# Mutational analysis of a minibinder against a Dehalococcoidia rhodanese-like protein

The binder covered a patch on a rhodanese-like domain-containing protein from Dehalococcoidia, formed by a largely nonpolar helical face and the loops around it, which carry several charged side chains. The starting design, a 71-residue minibinder, met this surface with its second and third helices.

Target sequence: MDNYDIPKITSKELKEALDAGKEFVIIDNRPPAQYREEHIPGAINIHLNTTGDPFERQLTFMSLPADKPVVVYCDCSDESGSLQMASEIRNYRYEIKDVSALILGISQWKGLGYPVAQSES

Starting design: DRFHLSEEFSQWAIRNMSLEQMKAFLWEEVLISRAHEFRTGDEAEFRRYALELLDLYRRHRAYMAEQARRQ

Folding the sequences together gives this model.
């Protein structure tokens, strides 16, 4: 299984699927402060912590539902962080077949005028 | 619920387990609850319990960090 084969989807594709009633596990892999300030509605925060605790990340992946597609997003950069996390999820949870990265992350989502949510501080 | 962590046990575990013991305990609980989920189909119970296990892990790390600072 090749980690480099993680598919990418656009914000428009995700929004259309959500509007059609499809359910996703949406993962915001940005730092918690950025997630609390704004995130795609319904997203959960799983950060690739710079201090690195792979056991915490592994344990968190075990909590993910097995019956929903997973989309990981980050900032507007090159998707490298979201691709890395998507690869980890697919490797750990091989039964979750639909794991993808969101092209240009939350920046494209916002640029298309789609709504964002906040967490209370 | 068959899979839950009492606060009494959680406090004992936080104060008494090493990091290695905590990781071993948590992973075993994941495997046991996963096997039960496979038999019953109750994914919601499994995911809820996994979040309880994650919370215990985070609390243990915080406790260990606090103990290290007090050295």
């Amino acid at each position: 299984m090749d980690n480099y084969d993680i598919p990418k989807i656009t914000s428009k594709e995700l929004k259309e699927a959500l509007d059609a009633g499809k359910e996703f596990v949406i993962i915001d892999n940005r730092p918690p402060a950025q997630y609390r300030e704004e995130h795609i509605p319904g997203a959960i925060n799983i950060h690739l912590n710079t201090t690195g605790d792979p056991f915490e990340r592994q344990l968190t992946f075990m909590s993910l539902p097995a019956d929903k597609p997973v989309v990981v997003y980050c900032d507007c950069s090159d998707e490298s962080g979201s691709l890395q996390m998507a690869s980890e999820i697919r490797n750990y949870r091989y039964e979750i077949k639909d794991v993808s990265a969101l092209i240009l992350g939350i920046s494209q989502w916002k640029g298309l005028g789609y709504p964002v949510a906040q967490s209370e501080s | 619920d068959r899979f839950h962590l009492s606060e009494e046990f959680s406090q004992w575990a936080i104060r008494n387990m090493s990091l290695e013991q905590m990781k071993a305990f948590l992973w075993e609980e994941v495997l046991i609850s996963r096997a039960h989920e496979f038999r019953t189909g109750d994914e919601a119970e499994f995911r809820r319990y996994a979040l309880e296990l994650l919370d215990l892990y985070r609390r243990h790390r915080a406790y260990m960090a606090e103990q290290a600072r007090r050295q």

All complexes were modeled, so both the structures and the binding outcomes are predictions and not measurements. Each candidate was made from, and compared with, the current lead, initially the starting design. Mutations always refer to the binder.

## 1. Arg34Asn and Leu51Asp

Arg34Asn in helix 2 and Leu51Asp in helix 3 were together predicted to be neutral, and the current lead was kept. Arg34 had formed a salt bridge with target Glu95 while lying near the like-charged Arg93, whereas asparagine only grazed target Met62. Losing an attraction and a repulsion together may have cost little. Asp51 gave up the leucine's marginal contact with target Ser63.

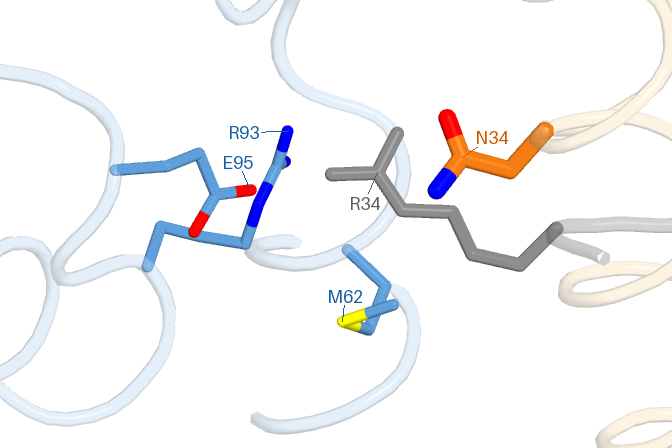
Arg34Asn beside target Met62, Arg93 and Glu95, with the old side chain in gray, the new one in orange and target residues in blue. Throughout, dashed lines are the polar contacts of just the one model drawn; some don't hold up in repeat predictions, and the text doesn't count them.

## 2. Ala24Lys and Ala44Glu

With Ala24Lys in helix 2 and Ala44Glu in helix 3, predicted affinity was essentially unchanged, and neither was retained. Neither position made steady contact with the target before or after, which probably explains why the added charges were tolerated.

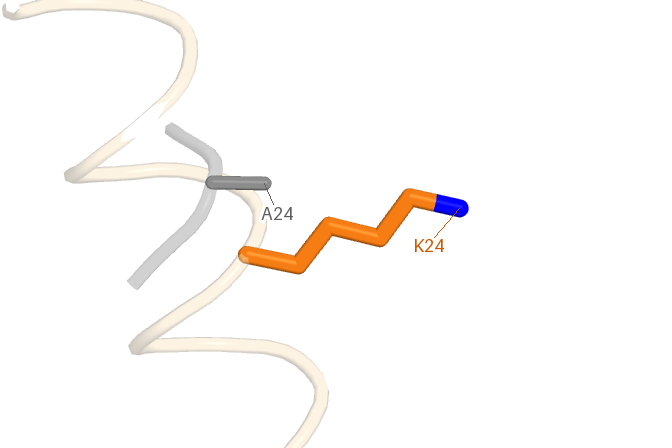
Ala24Lys, with no target residue near enough to be drawn.

## 3. Leu54Arg and Tyr57Ile

The candidate carrying Leu54Arg and Tyr57Ile, both in helix 3, underperformed in silico and was discarded. Leu54 had rested against target Leu59 and Thr60. Tyr57 had hydrogen-bonded to target Asp53 and lain across Phe55, Glu56 and Leu59. The candidate could not be placed reliably on the target, perhaps because a charge beside Leu59 and the loss of a broad ring both disrupted nonpolar packing.

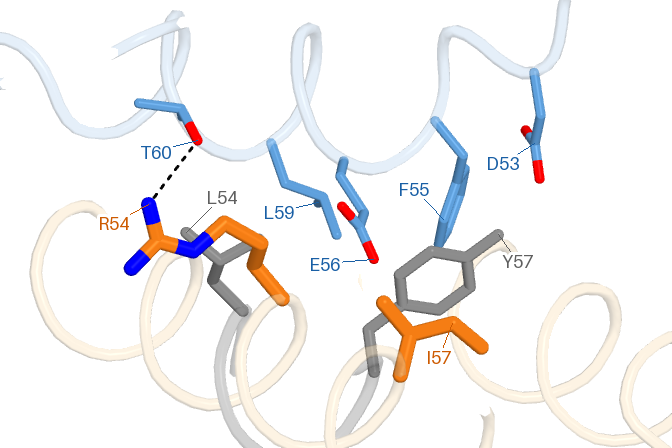
Leu54Arg and Tyr57Ile with target Asp53, Phe55, Glu56, Leu59 and Thr60.

## 4. Lys23Tyr and Arg47Phe

Combining Lys23Tyr in helix 2 with Arg47Phe in helix 3 was predicted to be deleterious, and the current lead stood. Lys23 had leaned on target Phe55, and Arg47 on target Ser63 and Pro65. Rigid rings may fit these sites less well than long, flexible cationic chains, but the modeled binding mode was too uncertain to show this.

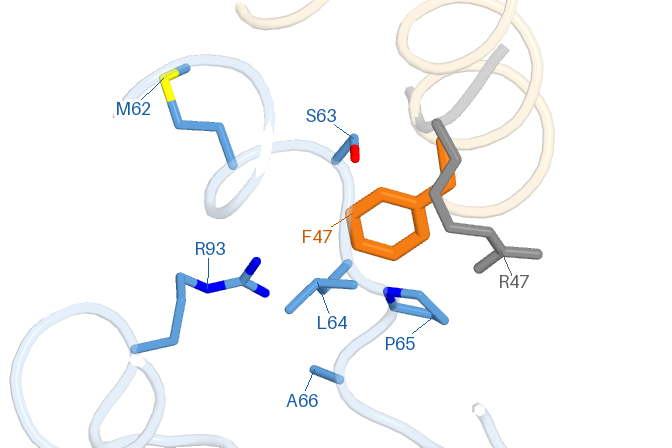
Arg47Phe with target Met62, Ser63, Leu64, Pro65, Ala66 and Arg93.

## 5. Arg34Tyr and Tyr57His

Arg34Tyr with Tyr57His lowered predicted affinity and was not adopted. No dependable complex emerged. Because Arg34 had already been replaced without penalty, suspicion fell on histidine, whose smaller, more polar ring would cover target Phe55 and Leu59 less well. A poor fit of Tyr34 could not be excluded.

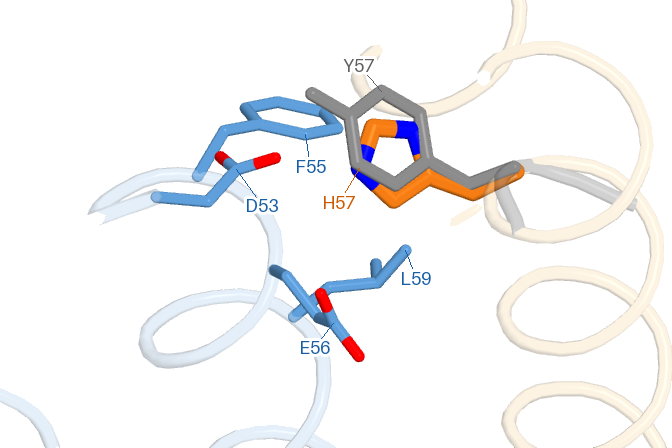
Tyr57His, overlaid on the earlier design's pose, with target Asp53, Phe55, Glu56 and Leu59.

## 6. Arg47Val and Tyr57Trp

The pairing of Arg47Val and Tyr57Trp was computed to be unfavorable and was dropped. Its position on the target remained unresolved. Valine is short for reaching target Ser63 and Pro65 and is a poor helix former, while tryptophan is bulkier than tyrosine and lacks the hydroxyl. Either mutation could have been responsible.

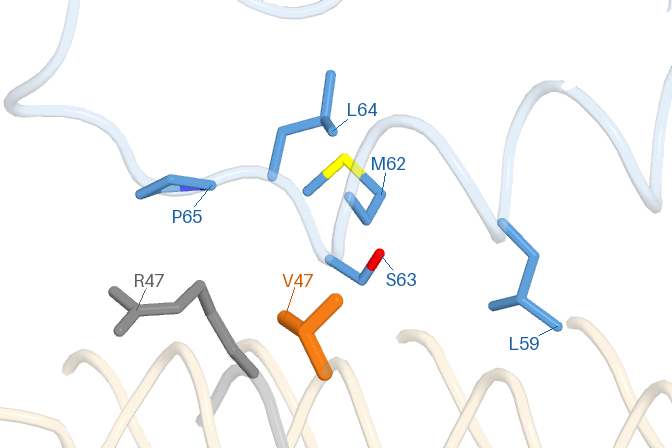
Arg47Val, overlaid on the earlier design's pose, with target Leu59, Met62, Ser63, Leu64 and Pro65.

## 7. Phe46Gly and Leu53Phe

Phe46Gly and Leu53Phe, both in helix 3, performed about as well as the current lead in silico and were not carried forward. Glycine abolished the contact of Phe46 with target Met62, but binder Arg34 now lay against that methionine, possibly compensating. Binder Phe53, like the leucine before it, only brushed target Leu59.

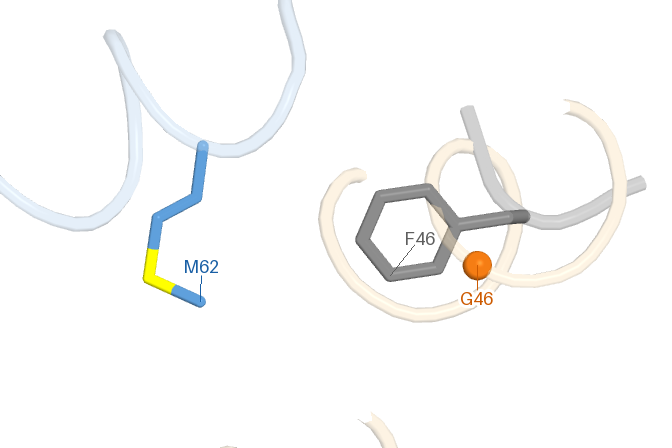
Phe46Gly with target Met62.

## 8. Tyr57Gly and Arg58Tyr

Predicted affinity decreased with Tyr57Gly and Arg58Tyr in helix 3, so the current lead remained. Glycine removed the ring that had covered target Phe55 and Leu59, and an uncharged tyrosine could not reproduce the salt bridge from Arg58 to target Glu56. Both losses plausibly contributed, although the model gave no trustworthy arrangement of the chains.

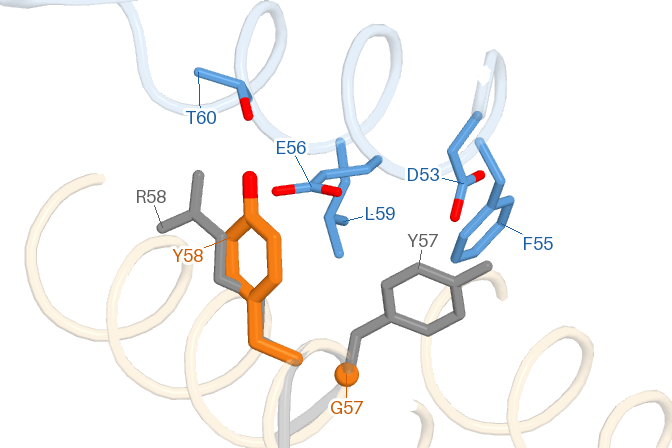
Tyr57Gly and Arg58Tyr, overlaid on the earlier design's pose, with target Asp53, Phe55, Glu56, Leu59 and Thr60.

## 9. Arg34Lys and Arg47Phe

Arg34Lys together with Arg47Phe underperformed in silico and was set aside. Again the binder could not be placed with confidence. Lysine preserved the charge at a position that had tolerated asparagine, and Arg47Phe had also been present in candidate 4. This suggested that phenylalanine was a poor substitute for arginine beside target Ser63 and Pro65.

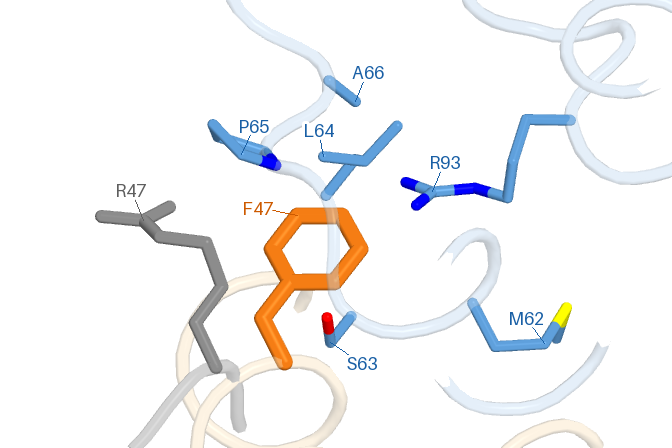
Arg47Phe alongside target Met62, Ser63, Leu64, Pro65, Ala66 and Arg93.

## 10. Arg34Ala and Glu43Asp

Arg34Ala, paired with Glu43Asp in helix 3, had no appreciable predicted effect, and neither was kept. Alanine lost both the salt bridge to target Glu95 and the repulsion from Arg93. The shorter Asp43 no longer approached the like-charged target Asp67. As in candidate 1, the salt bridge from Arg34 appeared dispensable.

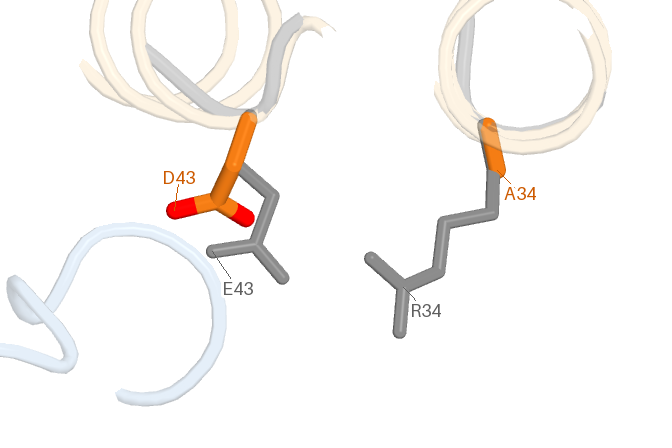
Glu43Asp and Arg34Ala, with the old binder overlaid on the new pose and no target residue near enough to be drawn.

## 11. Gln21Glu and Glu29Gln

Gln21Glu and Glu29Gln, both in helix 2, were predicted to be beneficial, and this candidate became the current lead. Neither position engaged the target steadily before or after, so direct contacts did not explain the gain. Elsewhere, binder Glu43 gained a contact with target Ala66 and a salt bridge to Arg93. Relocating a negative charge may have acted indirectly, through the binder's own structure.

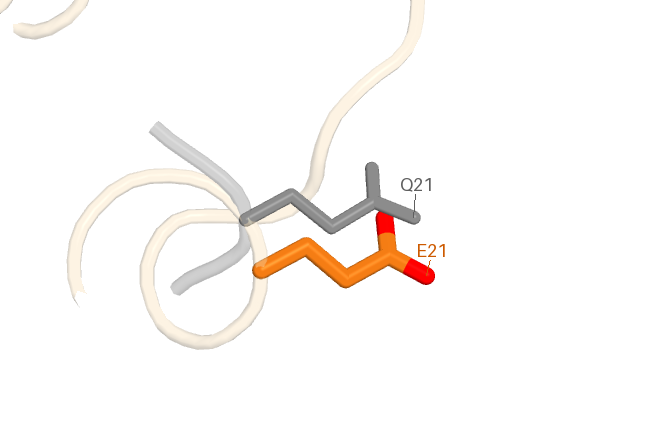
Gln21Glu, with no target residue within drawing range.

## 12. Glu37Tyr and Glu52Ile

With Glu37Tyr in helix 2 and Glu52Ile in helix 3, predicted affinity increased sharply, and the candidate became the current lead. Glu37 had made no steady target contact, whereas Tyr37 hydrogen-bonded to target Glu95. A neutral hydrogen-bond donor should suit that carboxylate better than another acid. Position 52 stayed out of contact, but the two mutations were not tested separately.

The wider interface also shifted. Binder Trp27 met target Tyr92, and binder Arg34 hydrogen-bonded to the Tyr92 backbone. Target Asp53 gained a salt bridge with binder Lys23, while losing its salt bridge with Arg61 and its contacts with Tyr57.

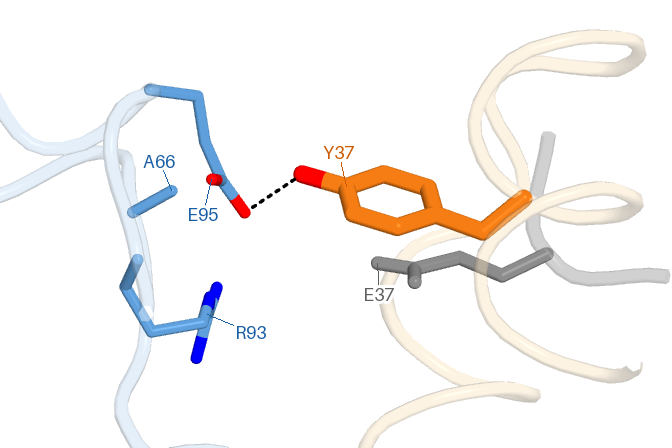
Glu37Tyr with target Ala66, Arg93 and Glu95.

## 13. Glu43Lys and Arg47Glu

The charge reversals Glu43Lys and Arg47Glu were computed to be strongly unfavorable and were rejected. In the current lead, Glu43 and Arg47 hydrogen-bonded to the target backbone at Ala66 and Ser63, respectively. Lys43 touched Ala66 and Asp67 without such a bond. Glu47 bonded to the Ala66 backbone but lost Ser63, probably because a carboxylate cannot donate to a backbone carbonyl as arginine can. Binder Tyr37 and Phe38 also lost contact with target Glu95.

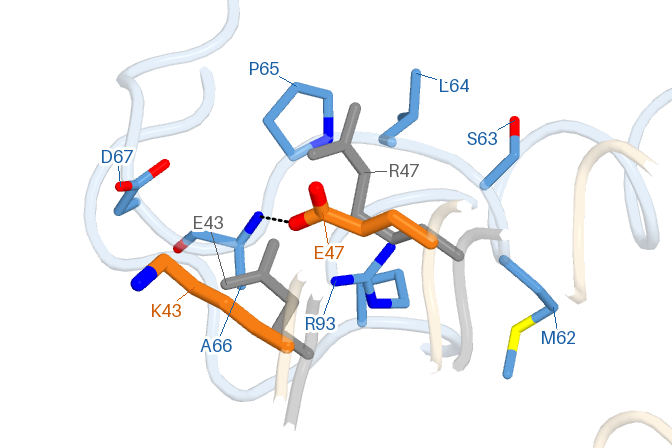
Arg47Glu and Glu43Lys with target Met62, Ser63, Leu64, Pro65, Ala66, Asp67 and Arg93.

## 14. Lys23Arg and Tyr57Asn

Lys23Arg combined with Tyr57Asn markedly underperformed in silico, leaving the current lead in place. No reliable binding mode was obtained. Arginine could in principle have preserved the salt bridge from Lys23 to target Asp53. The likelier cause was therefore the small, polar asparagine, which could hardly replace a ring spanning target Phe55, Glu56 and Leu59.

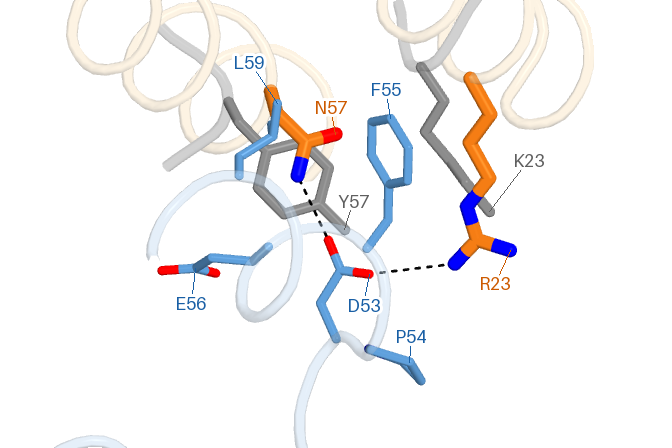
Tyr57Asn and Lys23Arg with target Asp53, Pro54, Phe55, Glu56 and Leu59.

## 15. Lys23Gln and Tyr57Asp

Lys23Gln and Tyr57Asp were jointly predicted to be highly deleterious and were not retained. Gln23 still touched target Phe55 but lost the salt bridge to Asp53. Asp57 gave up the tyrosine's packing and placed a negative charge near that same aspartate, so an attraction was probably traded for a repulsion. Farther away, binder Trp27 lost target Met62 and Tyr92, and binder Phe38 lost Glu95. New contacts from binder Leu53, Leu54 and Arg61 evidently did not compensate.

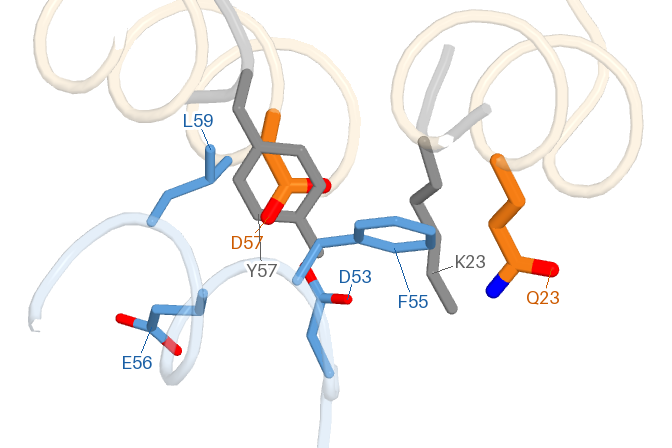
Tyr57Asp and Lys23Gln with target Asp53, Phe55, Glu56 and Leu59.

## 16. Met22Leu and Ala50Val

Met22Leu in helix 2 and Ala50Val in helix 3 reduced predicted affinity and were not adopted. Position 22 made no steady target contact in either form. Val50 lay against target Met62 and Ser63, as alanine had, but the hydrogen bond from binder Tyr37 to target Glu95 disappeared. The branched side chain may have nudged the binder aside, although an effect of Leu22 on the fold was also possible.

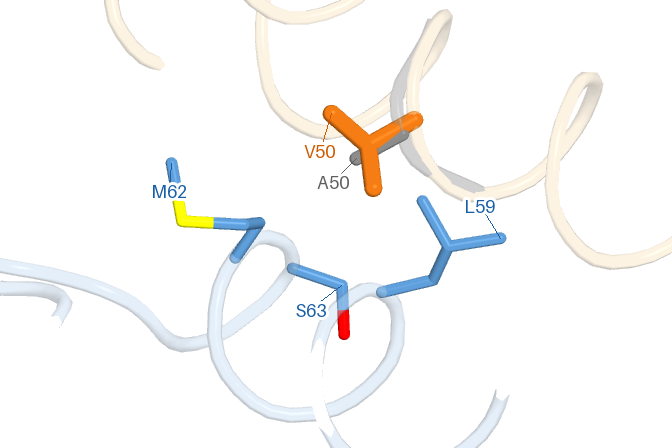
Ala50Val with target Leu59, Met62 and Ser63.

## Final design and preferences of the target

Candidate 12 was the best design overall. It carried Gln21Glu, Glu29Gln, Glu37Tyr and Glu52Ile, far outperformed the starting design in silico, and had a confidently modeled interface.

Final design: DRFHLSEEFSQWAIRNMSLEEMKAFLWEQVLISRAHYFRTGDEAEFRRYALILLDLYRRHRAYMAEQARRQ

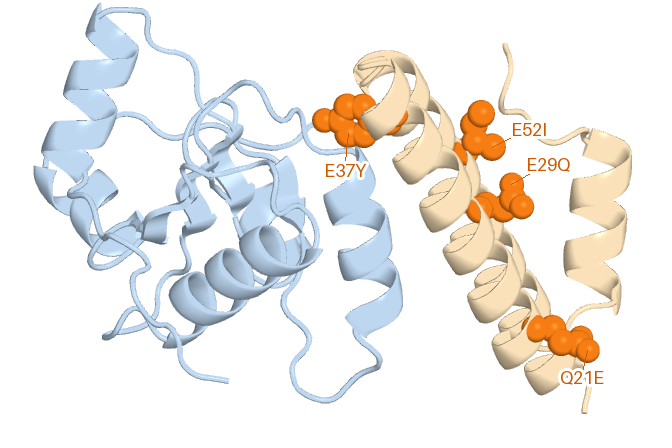
The final complex, with the target in pale blue, the binder in pale orange and side chains that differ from the starting design as orange spheres.

The predictions favored nonpolar coverage of target Phe55, Leu59 and Met62, supplied by binder Leu26, Trp27, Val30, Ala50, Leu54 and Tyr57. Phe46 also lay on Met62, but its removal was tolerated alongside Leu53Phe. Every candidate that replaced Tyr57 or Arg47 underperformed in silico, although each carried a second mutation. The pattern supported tyrosine at position 57 and, at 47, a long hydrogen-bond donor able to reach the backbone of target Ser63.

Around this core, the favored design placed binder Lys23 and Arg58 against target Asp53 and Glu56, and binder Glu43 against the backbone of target Ala66. Binder Tyr37 and Phe38 met target Glu95, with the tyrosine offering a neutral hydrogen-bond donor. Position 34 accepted small, uncharged residues in the starting design.

The predictions argued against replacing the tyrosine at binder position 57, placing an acid near target Asp53, reversing the charges at binder positions 43 and 47 together and, more tentatively, introducing a charge at position 54 or extra bulk at position 50.